# Designing a nanobody against a DUF3783 protein

The target is a DUF3783 domain-containing protein from Terrisporobacter sp.

Target sequence: MSFEKLNQSSISNINDRSCMIIVNFNKKECSMIKNIGRLVGIKDFIFVDSKSGKTIIKDILNDSISDDNEEVWTNKALIFNNITQLKINGFLDSLKKMKMARPLSAVVTDTTIDWTLNKLVYNLIQERQALKSGQTLNH

Starting nanobody, numbered sequentially along the chain: QVQLVESGGGLVQAGGSLRLSCAASGITVRFFIMAWYRQDPGKQRALVARIELEGDIKYDDSVKGRFTISRDNAKNTVHLQMNSLKPEDTAVYYCNAAALSDGKKYWGQGTQVTVSS

Folding the sequences together gives this model.
Amino acid sequence: MSFEKLNQSSISNINDRSCMIIVNFNKKECSMIKNIGRLVGIKDFIFVDSKSGKTIIKDILNDSISDDNEEVWTNKALIFNNITQLKINGFLDSLKKMKMARPLSAVVTDTTIDWTLNKLVYNLIQERQALKSGQTLNH
Amino acid sequence: QVQLVESGGGLVQAGGSLRLSCAASGITVRFFIMAWYRQDPGKQRALVARIELEGDIKYDDSVKGRFTISRDNAKNTVHLQMNSLKPEDTAVYYCNAAALSDGKKYWGQGTQVTVSS
């Protein structure tokens, strides 16, 4: 990556698809998520669970998803791609009003788009724990 | 309250070296994407080097082999060792931390690096 390319790139468009990746939600919760999404202007959803953990985010965004992960984790996550902060905030506020437990959340970036779903969720857990404690976690 | 404080900038002759330091408080550098950016007058900040949570590193092509990013988790600091400096490396250098959850970026105030010919 050159300095010139970084300086001239769109701040949001490493992948053009405006969507959410919805991780480990049950059928009823997924219906609720779709309804909230439409109210805030998000209508493209990709539903996955931990079986897709070895798939990189870029491939998930291109609908190239494998179910080859044997590691089982049940953490719920919402991953936003090419969605404005205003819409993200509106979505999360609406979710809070529906009394759902706050899931992990992430925005896809030029760094995280190349991560596996496993890596992203694992690091989201670590980030949340570090912010709550205010202390360095063991490596 | 998150603070990033850069130090180690200054004036150096071409071919010389500098070591930039970023002392972080309010976050744990181990669990953030940490980076050094540079800014030229009138331009947007550009990535120089990035270190990910588990240690994966990326460099801009123009600094590969000359600059080294490192992280000291015990001291909660990030460093940029700048060797074989060129006049083209002259810029204000910023420490950056990025949160995964919302992409929020934290910035230091910057440190000037000036490389004279």

Every structure and effect on binding described here is a computer prediction, presumably a reasonable guess but never a measurement.

1. The substitution L53W, in the nanobody's CDR2, is expected to hurt. In the parent, which for now is the starting design, L53 rests against N123 on a target helix. The mutant cannot be placed on the target with confidence, so its contacts are unknown. Tryptophan's double ring may be too bulky for this spot. The parent is kept.

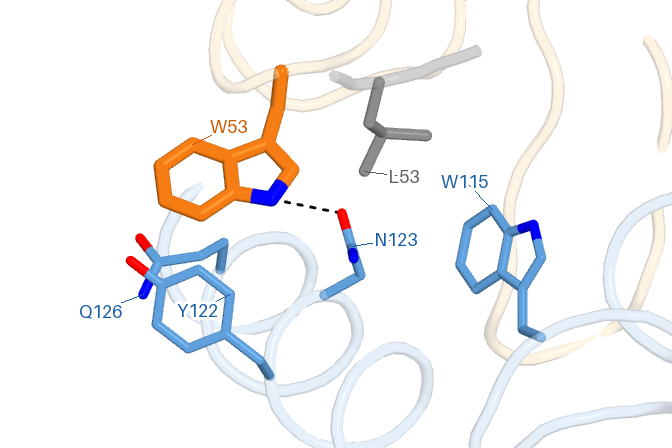
L53W near target W115, Y122, N123 and Q126, with the old side chain in gray, the new one in orange and target residues in blue. Here and below, any dashes link polar atoms that lie close in one sampled model; the discussion ignores those that don't recur across predictions.

2. R30I, in CDR1, underperforms in silico and is dropped. The nanobody's R30 has no steady contact with the target, and the mutant has no reliable binding pose. The contacts therefore do not explain why trading an arginine for a branched hydrophobic residue is costly here.

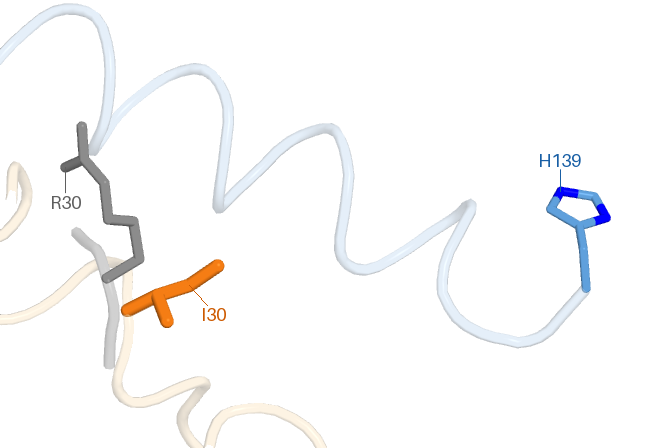
R30I, shown with target H139.

3. Pairing L53F with K58D, both in CDR2, gives a poorer predicted binder, and neither is kept. Phenylalanine replaces the leucine lying against target N123, while K58D reverses a charge that had no steady partner on the target. The pose becomes uncertain. As with tryptophan, a large hydrophobic ring may suit position 53 badly, but the charge reversal could equally be responsible.

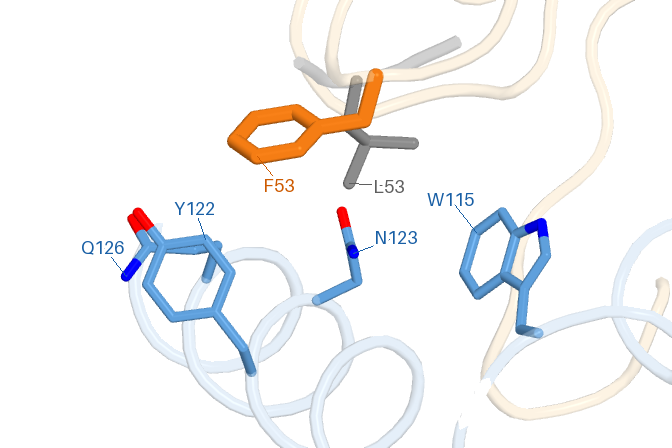
L53F among target W115, Y122, N123 and Q126.

4. T28S and I33Q together, in CDR1, are a predicted loss. The parent's T28 hydrogen-bonds to the backbone of target Q135, and its I33 touches target T111. Serine retains a hydroxyl, whereas glutamine puts a polar amide in place of hydrocarbon, so I33Q is chemically the larger change. With two substitutions and no dependable pose, however, neither can be blamed alone. The parent stays.

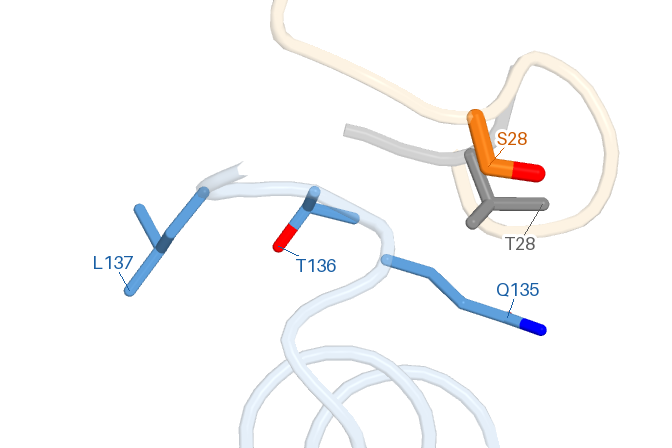
T28S beside target Q135, T136 and L137.

5. T28G alone leaves predicted binding about where it was. Glycine has no side chain to offer the backbone of target Q135, which suggests that the threonine contributes little. The mutant's placement is uncertain, so this is a tentative reading, and T28 is retained.

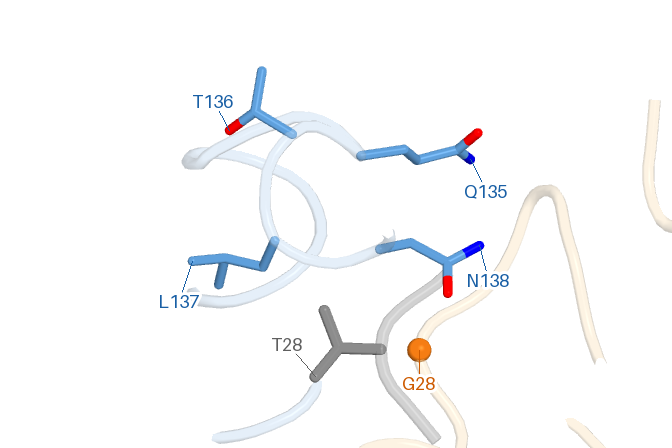
T28G alongside target Q135, T136, L137 and N138.

6. The CDR1 substitution I33L makes no appreciable predicted difference. Isoleucine touches T111 in a target loop, and leucine, an isomer that branches farther from the backbone, reaches both T111 and W115. Either aliphatic shape seems acceptable, and an added contact need not bring an advantage. The parent keeps I33.

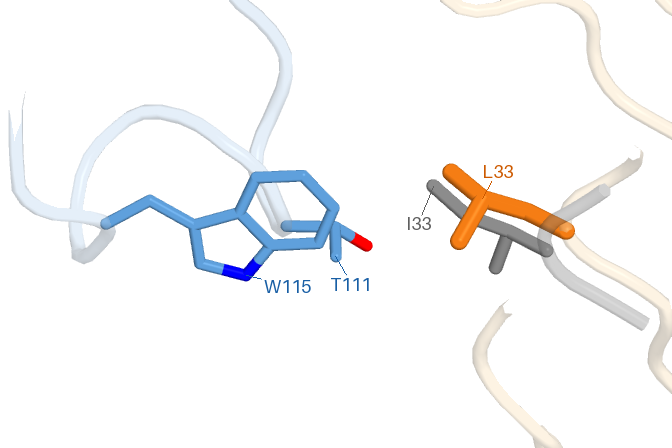
I33L with target T111 and W115.

7. S101P, in CDR3, is predicted to destabilize the complex. The parent's S101 hydrogen-bonds to target E127 through both its backbone and its side chain. Proline has neither a backbone NH nor a hydroxyl to donate to a carboxylate, and it also restricts the loop's shape. No trustworthy pose emerges, but losing those donors is a plausible cause. Serine stays.

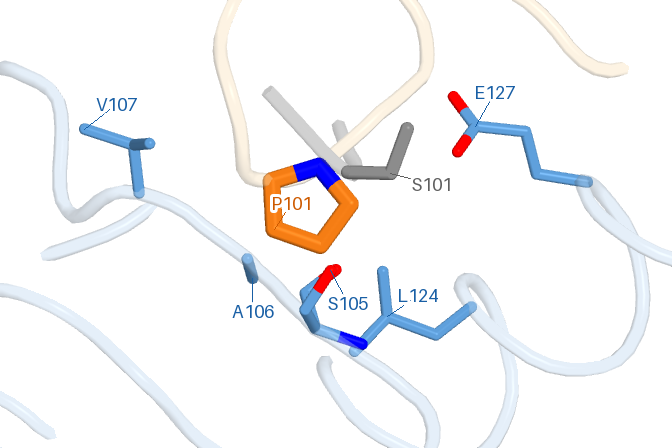
S101P, laid onto the parent's pose, with target S105, A106, V107, L124 and E127.

8. A mutant carrying F32I in CDR1 and E52Q in CDR2 underperforms in silico. The parent's F32 has no steady target contact, while its E52 lies against target W115, hydrogen-bonds to it and forms a salt bridge with target K119. Glutamine gives up the charge without offering more surface for packing, and isoleucine might alter how CDR1 is supported. The uncertain pose cannot separate these possibilities, and both substitutions are discarded.

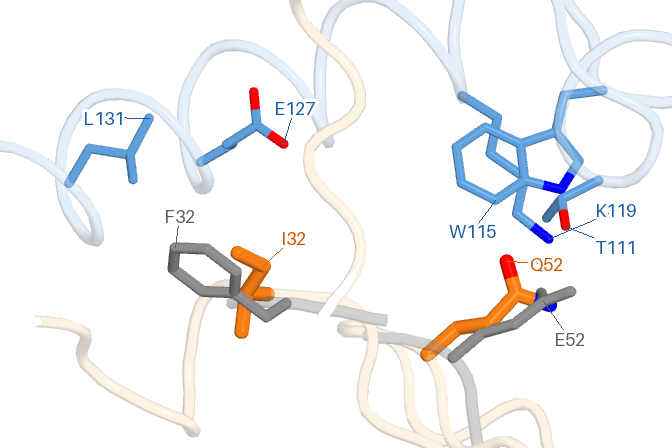
E52Q and F32I, with target T111, W115, K119, E127 and L131.

9. D102W, in CDR3, is roughly neutral in silico. The nanobody's aspartate only grazes target Q85 and V107, and the tryptophan mutant has no well-defined placement. There is no sign that a large ring finds useful packing here, so the parent is unchanged.

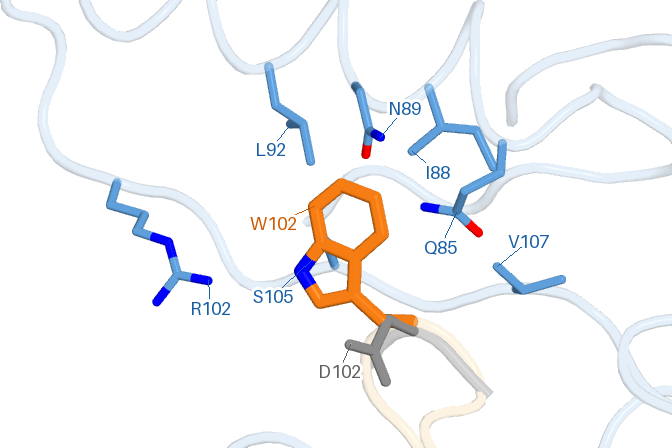
D102W with target Q85, I88, N89, L92, R102, S105 and V107.

10. Combining R50F in CDR2 with L100F in CDR3 is expected to hurt, and the pair is set aside. In the parent, R50 touches target T111. L100 nestles among target W115, N123 and L124, while its backbone hydrogen-bonds to target E127. A rigid ring may fit that space less well than leucine, but the mutant's pose is unreliable and the loss of the arginine may also matter.

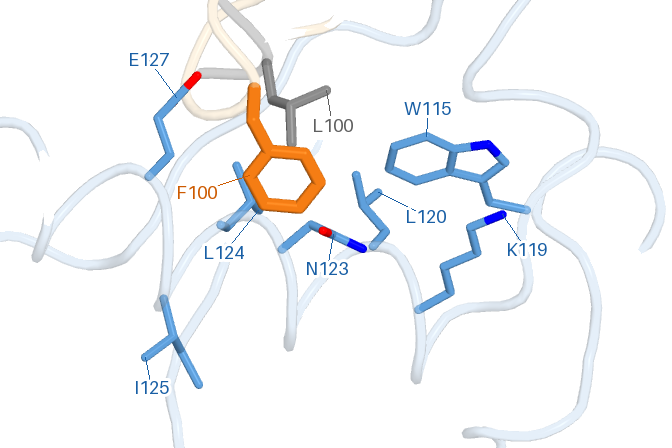
L100F, overlaid on the parent's pose, with target W115, K119, L120, N123, L124, I125 and E127.

11. A98L, in CDR3, is predicted to stabilize the complex. Alanine makes no steady contact, whereas the longer leucine reaches target T111, whose methyl group offers a small nonpolar surface. The pose shifts: the nanobody's L53 gains contact with target Q126, and its framework residues R38, A46 and V48 leave target F3. Filling the space beside T111 plausibly seats the loops better, and those framework contacts appear dispensable. This mutant becomes the parent.

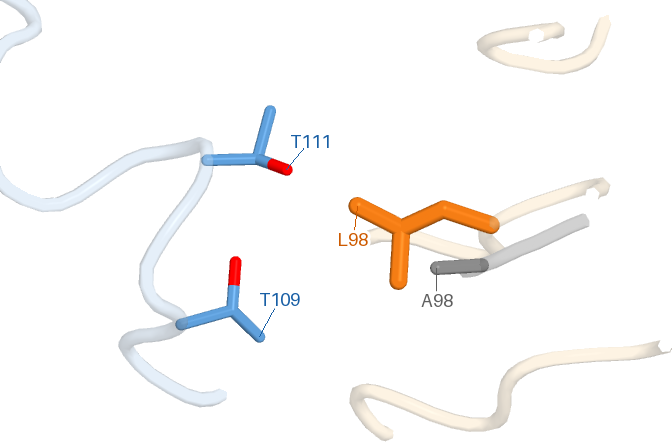
A98L next to target T109 and T111.

12. With F31Y in CDR1, predicted binding is essentially unchanged. Both rings lie against A130 on the target helix, and tyrosine's hydroxyl picks up no hydrogen bond. The ring they share probably does the work, and the parent retains F31.

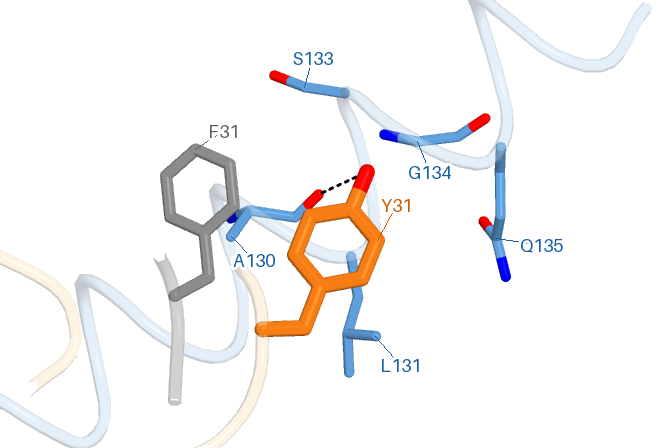
F31Y with target A130, L131, S133, G134 and Q135.

13. A99R, in CDR3, is a large predicted gain. The direct contacts hardly account for it: alanine brushes target E127, and arginine only brushes target E127 and N138. The pose moves again, and the nanobody's I33 loses a contact it had in the parent with target W115. A positive charge near the glutamate may be favorable, or the long side chain may steady CDR3, but no salt bridge is seen. The mutant, carrying A98L and A99R, is the new parent.

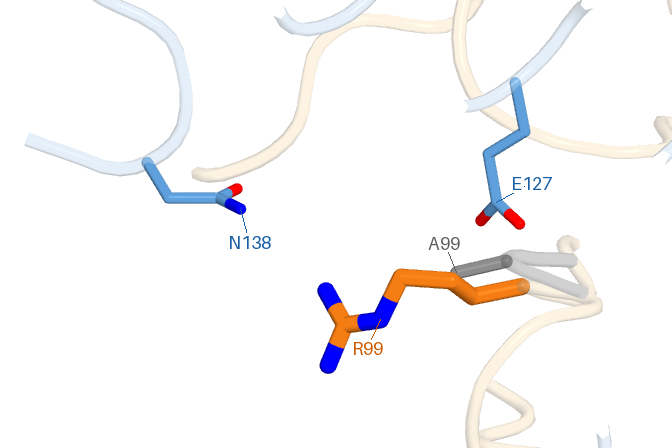
A99R with target E127 and N138.

14. R99P together with S101N makes a far poorer predicted binder, so the parent stands. Proline removes the charge at 99 and only skims target E127. Asparagine preserves the backbone hydrogen bond from 101 to E127 but loses the one made by serine's side chain. In the shifted pose, the nanobody's L53 parts from E127 and its K105 loses a salt bridge to target D110. New contacts from its F32 to target E127 and L131, and from its I33 to target W115, do not compensate. Either substitution, or both, could be disturbing CDR3.

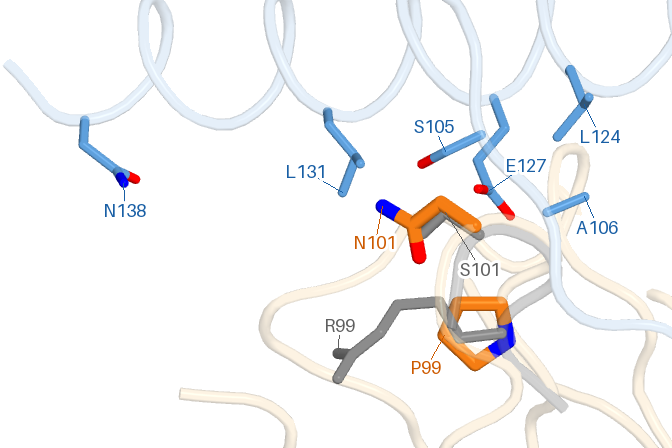
S101N and R99P with target S105, A106, L124, E127, L131 and N138.

15. F31L in CDR1 plus S101G in CDR3 is predicted to destabilize the complex, and neither goes forward. In this parent, F31 spreads across target A130, L131, G134 and L137, but the smaller leucine reaches only A130 and L131. Glycine keeps the backbone bond to target E127 and gives up the side-chain bond. As the pose shifts, the nanobody's I33 and L100 gain contact with target W115 and L124, respectively, but L100 loses its backbone-to-backbone hydrogen bond with V107 on a target strand. Reduced ring packing and a looser CDR3 are both possible causes.

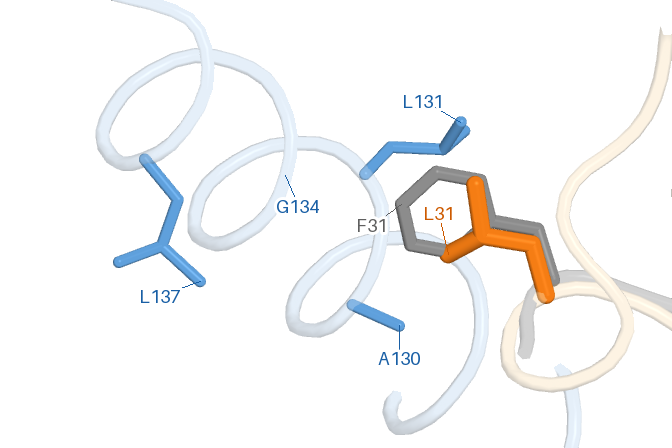
F31L with target A130, L131, G134 and L137.

16. D102E is expected to hurt badly, although it adds just one methylene group. The nanobody's aspartate grazes target Q85 and V107, and glutamate grazes only V107. Elsewhere, the nanobody's I33 gains contact with target W115, while the backbone bond between its L100 and target V107 disappears. Since the charge is unchanged, the short aspartate may be helping to hold CDR3 in a shape that allows this bond. It is retained.

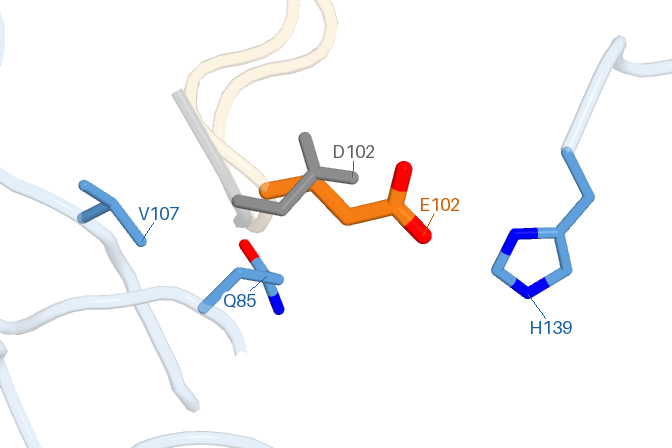
D102E with target Q85, V107 and H139.

17. D102Y also underperforms in silico, though less severely. Like aspartate, tyrosine makes only glancing contact with target Q85 and V107. The nanobody's R99 now lies against target E127 and L131, yet its L100 again loses the backbone bond to V107. This supports a loop-shaping role for D102, at least in the present parent, since tryptophan was about neutral in the starting design. The parent is kept.

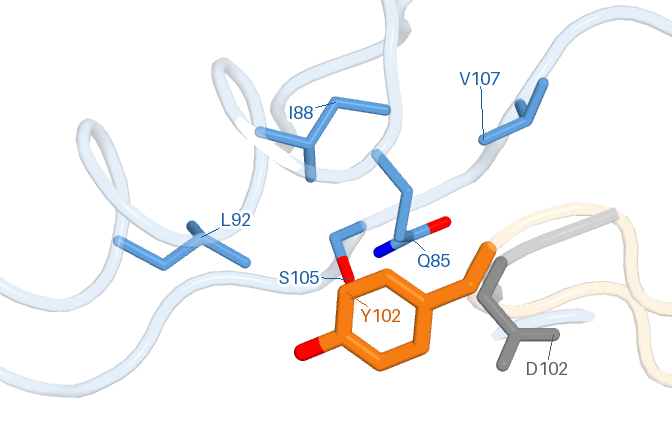
D102Y with target Q85, I88, L92, S105 and V107.

18. The CDR2 pair E52Y and L53H outperforms the parent in silico and is carried forward. Tyrosine gives up glutamate's salt bridge to target K119, but lies against both target W115 and K119 and hydrogen-bonds to the lysine, so a negative charge is not required at 52. Histidine keeps leucine's contacts with target Q126 and E127 and adds a hydrogen bond to E127. Its small polar ring may suit this polar stretch of helix better than the larger hydrophobic rings tried earlier. The pose adjusts: the nanobody's L100 gains contact with target L124 and its K105 hydrogen-bonds to target T111, while its R50 leaves T111. Neither substitution is tested alone, so the credit belongs to the pair.

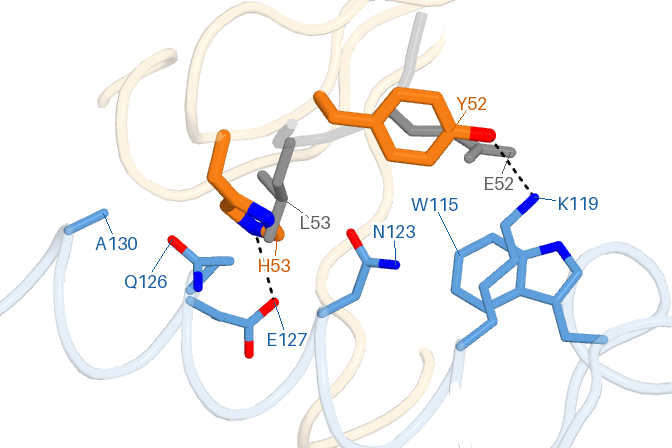
E52Y and L53H with target W115, K119, N123, Q126, E127 and A130.

The best design overall carries E52Y, L53H, A98L and A99R. It is a far better predicted binder than the start, and its interface is modelled with confidence.

Final nanobody: QVQLVESGGGLVQAGGSLRLSCAASGITVRFFIMAWYRQDPGKQRALVARIYHEGDIKYDDSVKGRFTISRDNAKNTVHLQMNSLKPEDTAVYYCNALRLSDGKKYWGQGTQVTVSS

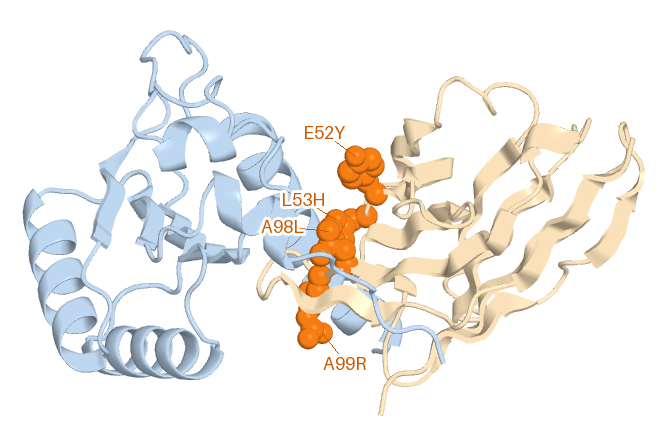
The final complex, with the target in pale blue, the nanobody in pale orange and side chains that differ from the start as orange spheres.

Against this target, the predictions favor a nanobody that combines hydrophobic packing with hydrogen bonds to target E127. In CDR3, that means leucine at 98 against target T111 and leucine at 100 among target W115, N123 and L124, with the backbone of 100 bonded to target V107 and E127. A serine at 101 holds E127 through both backbone and hydroxyl, and a lysine at 105 engages target D110 and T111. Arginine at 99 and aspartate at 102 are favored despite scant direct contact, perhaps because they support the loop.

In CDR1, the predictions favor an aromatic ring at 31 over target A130, L131 and G134. In CDR2, they favor tyrosine at 52 against target W115 and K119 together with histidine at 53 against target Q126 and E127, while the nanobody's unchanged E54 touches Q126 and hydrogen-bonds to target Y122.

They argue against large hydrophobic rings at 53, isoleucine at 30, replacing the serine at 101, and glutamate or tyrosine at 102. Extra contacts elsewhere are not expected to make up for a CDR3 that loses its hydrogen bonds to target V107 or E127.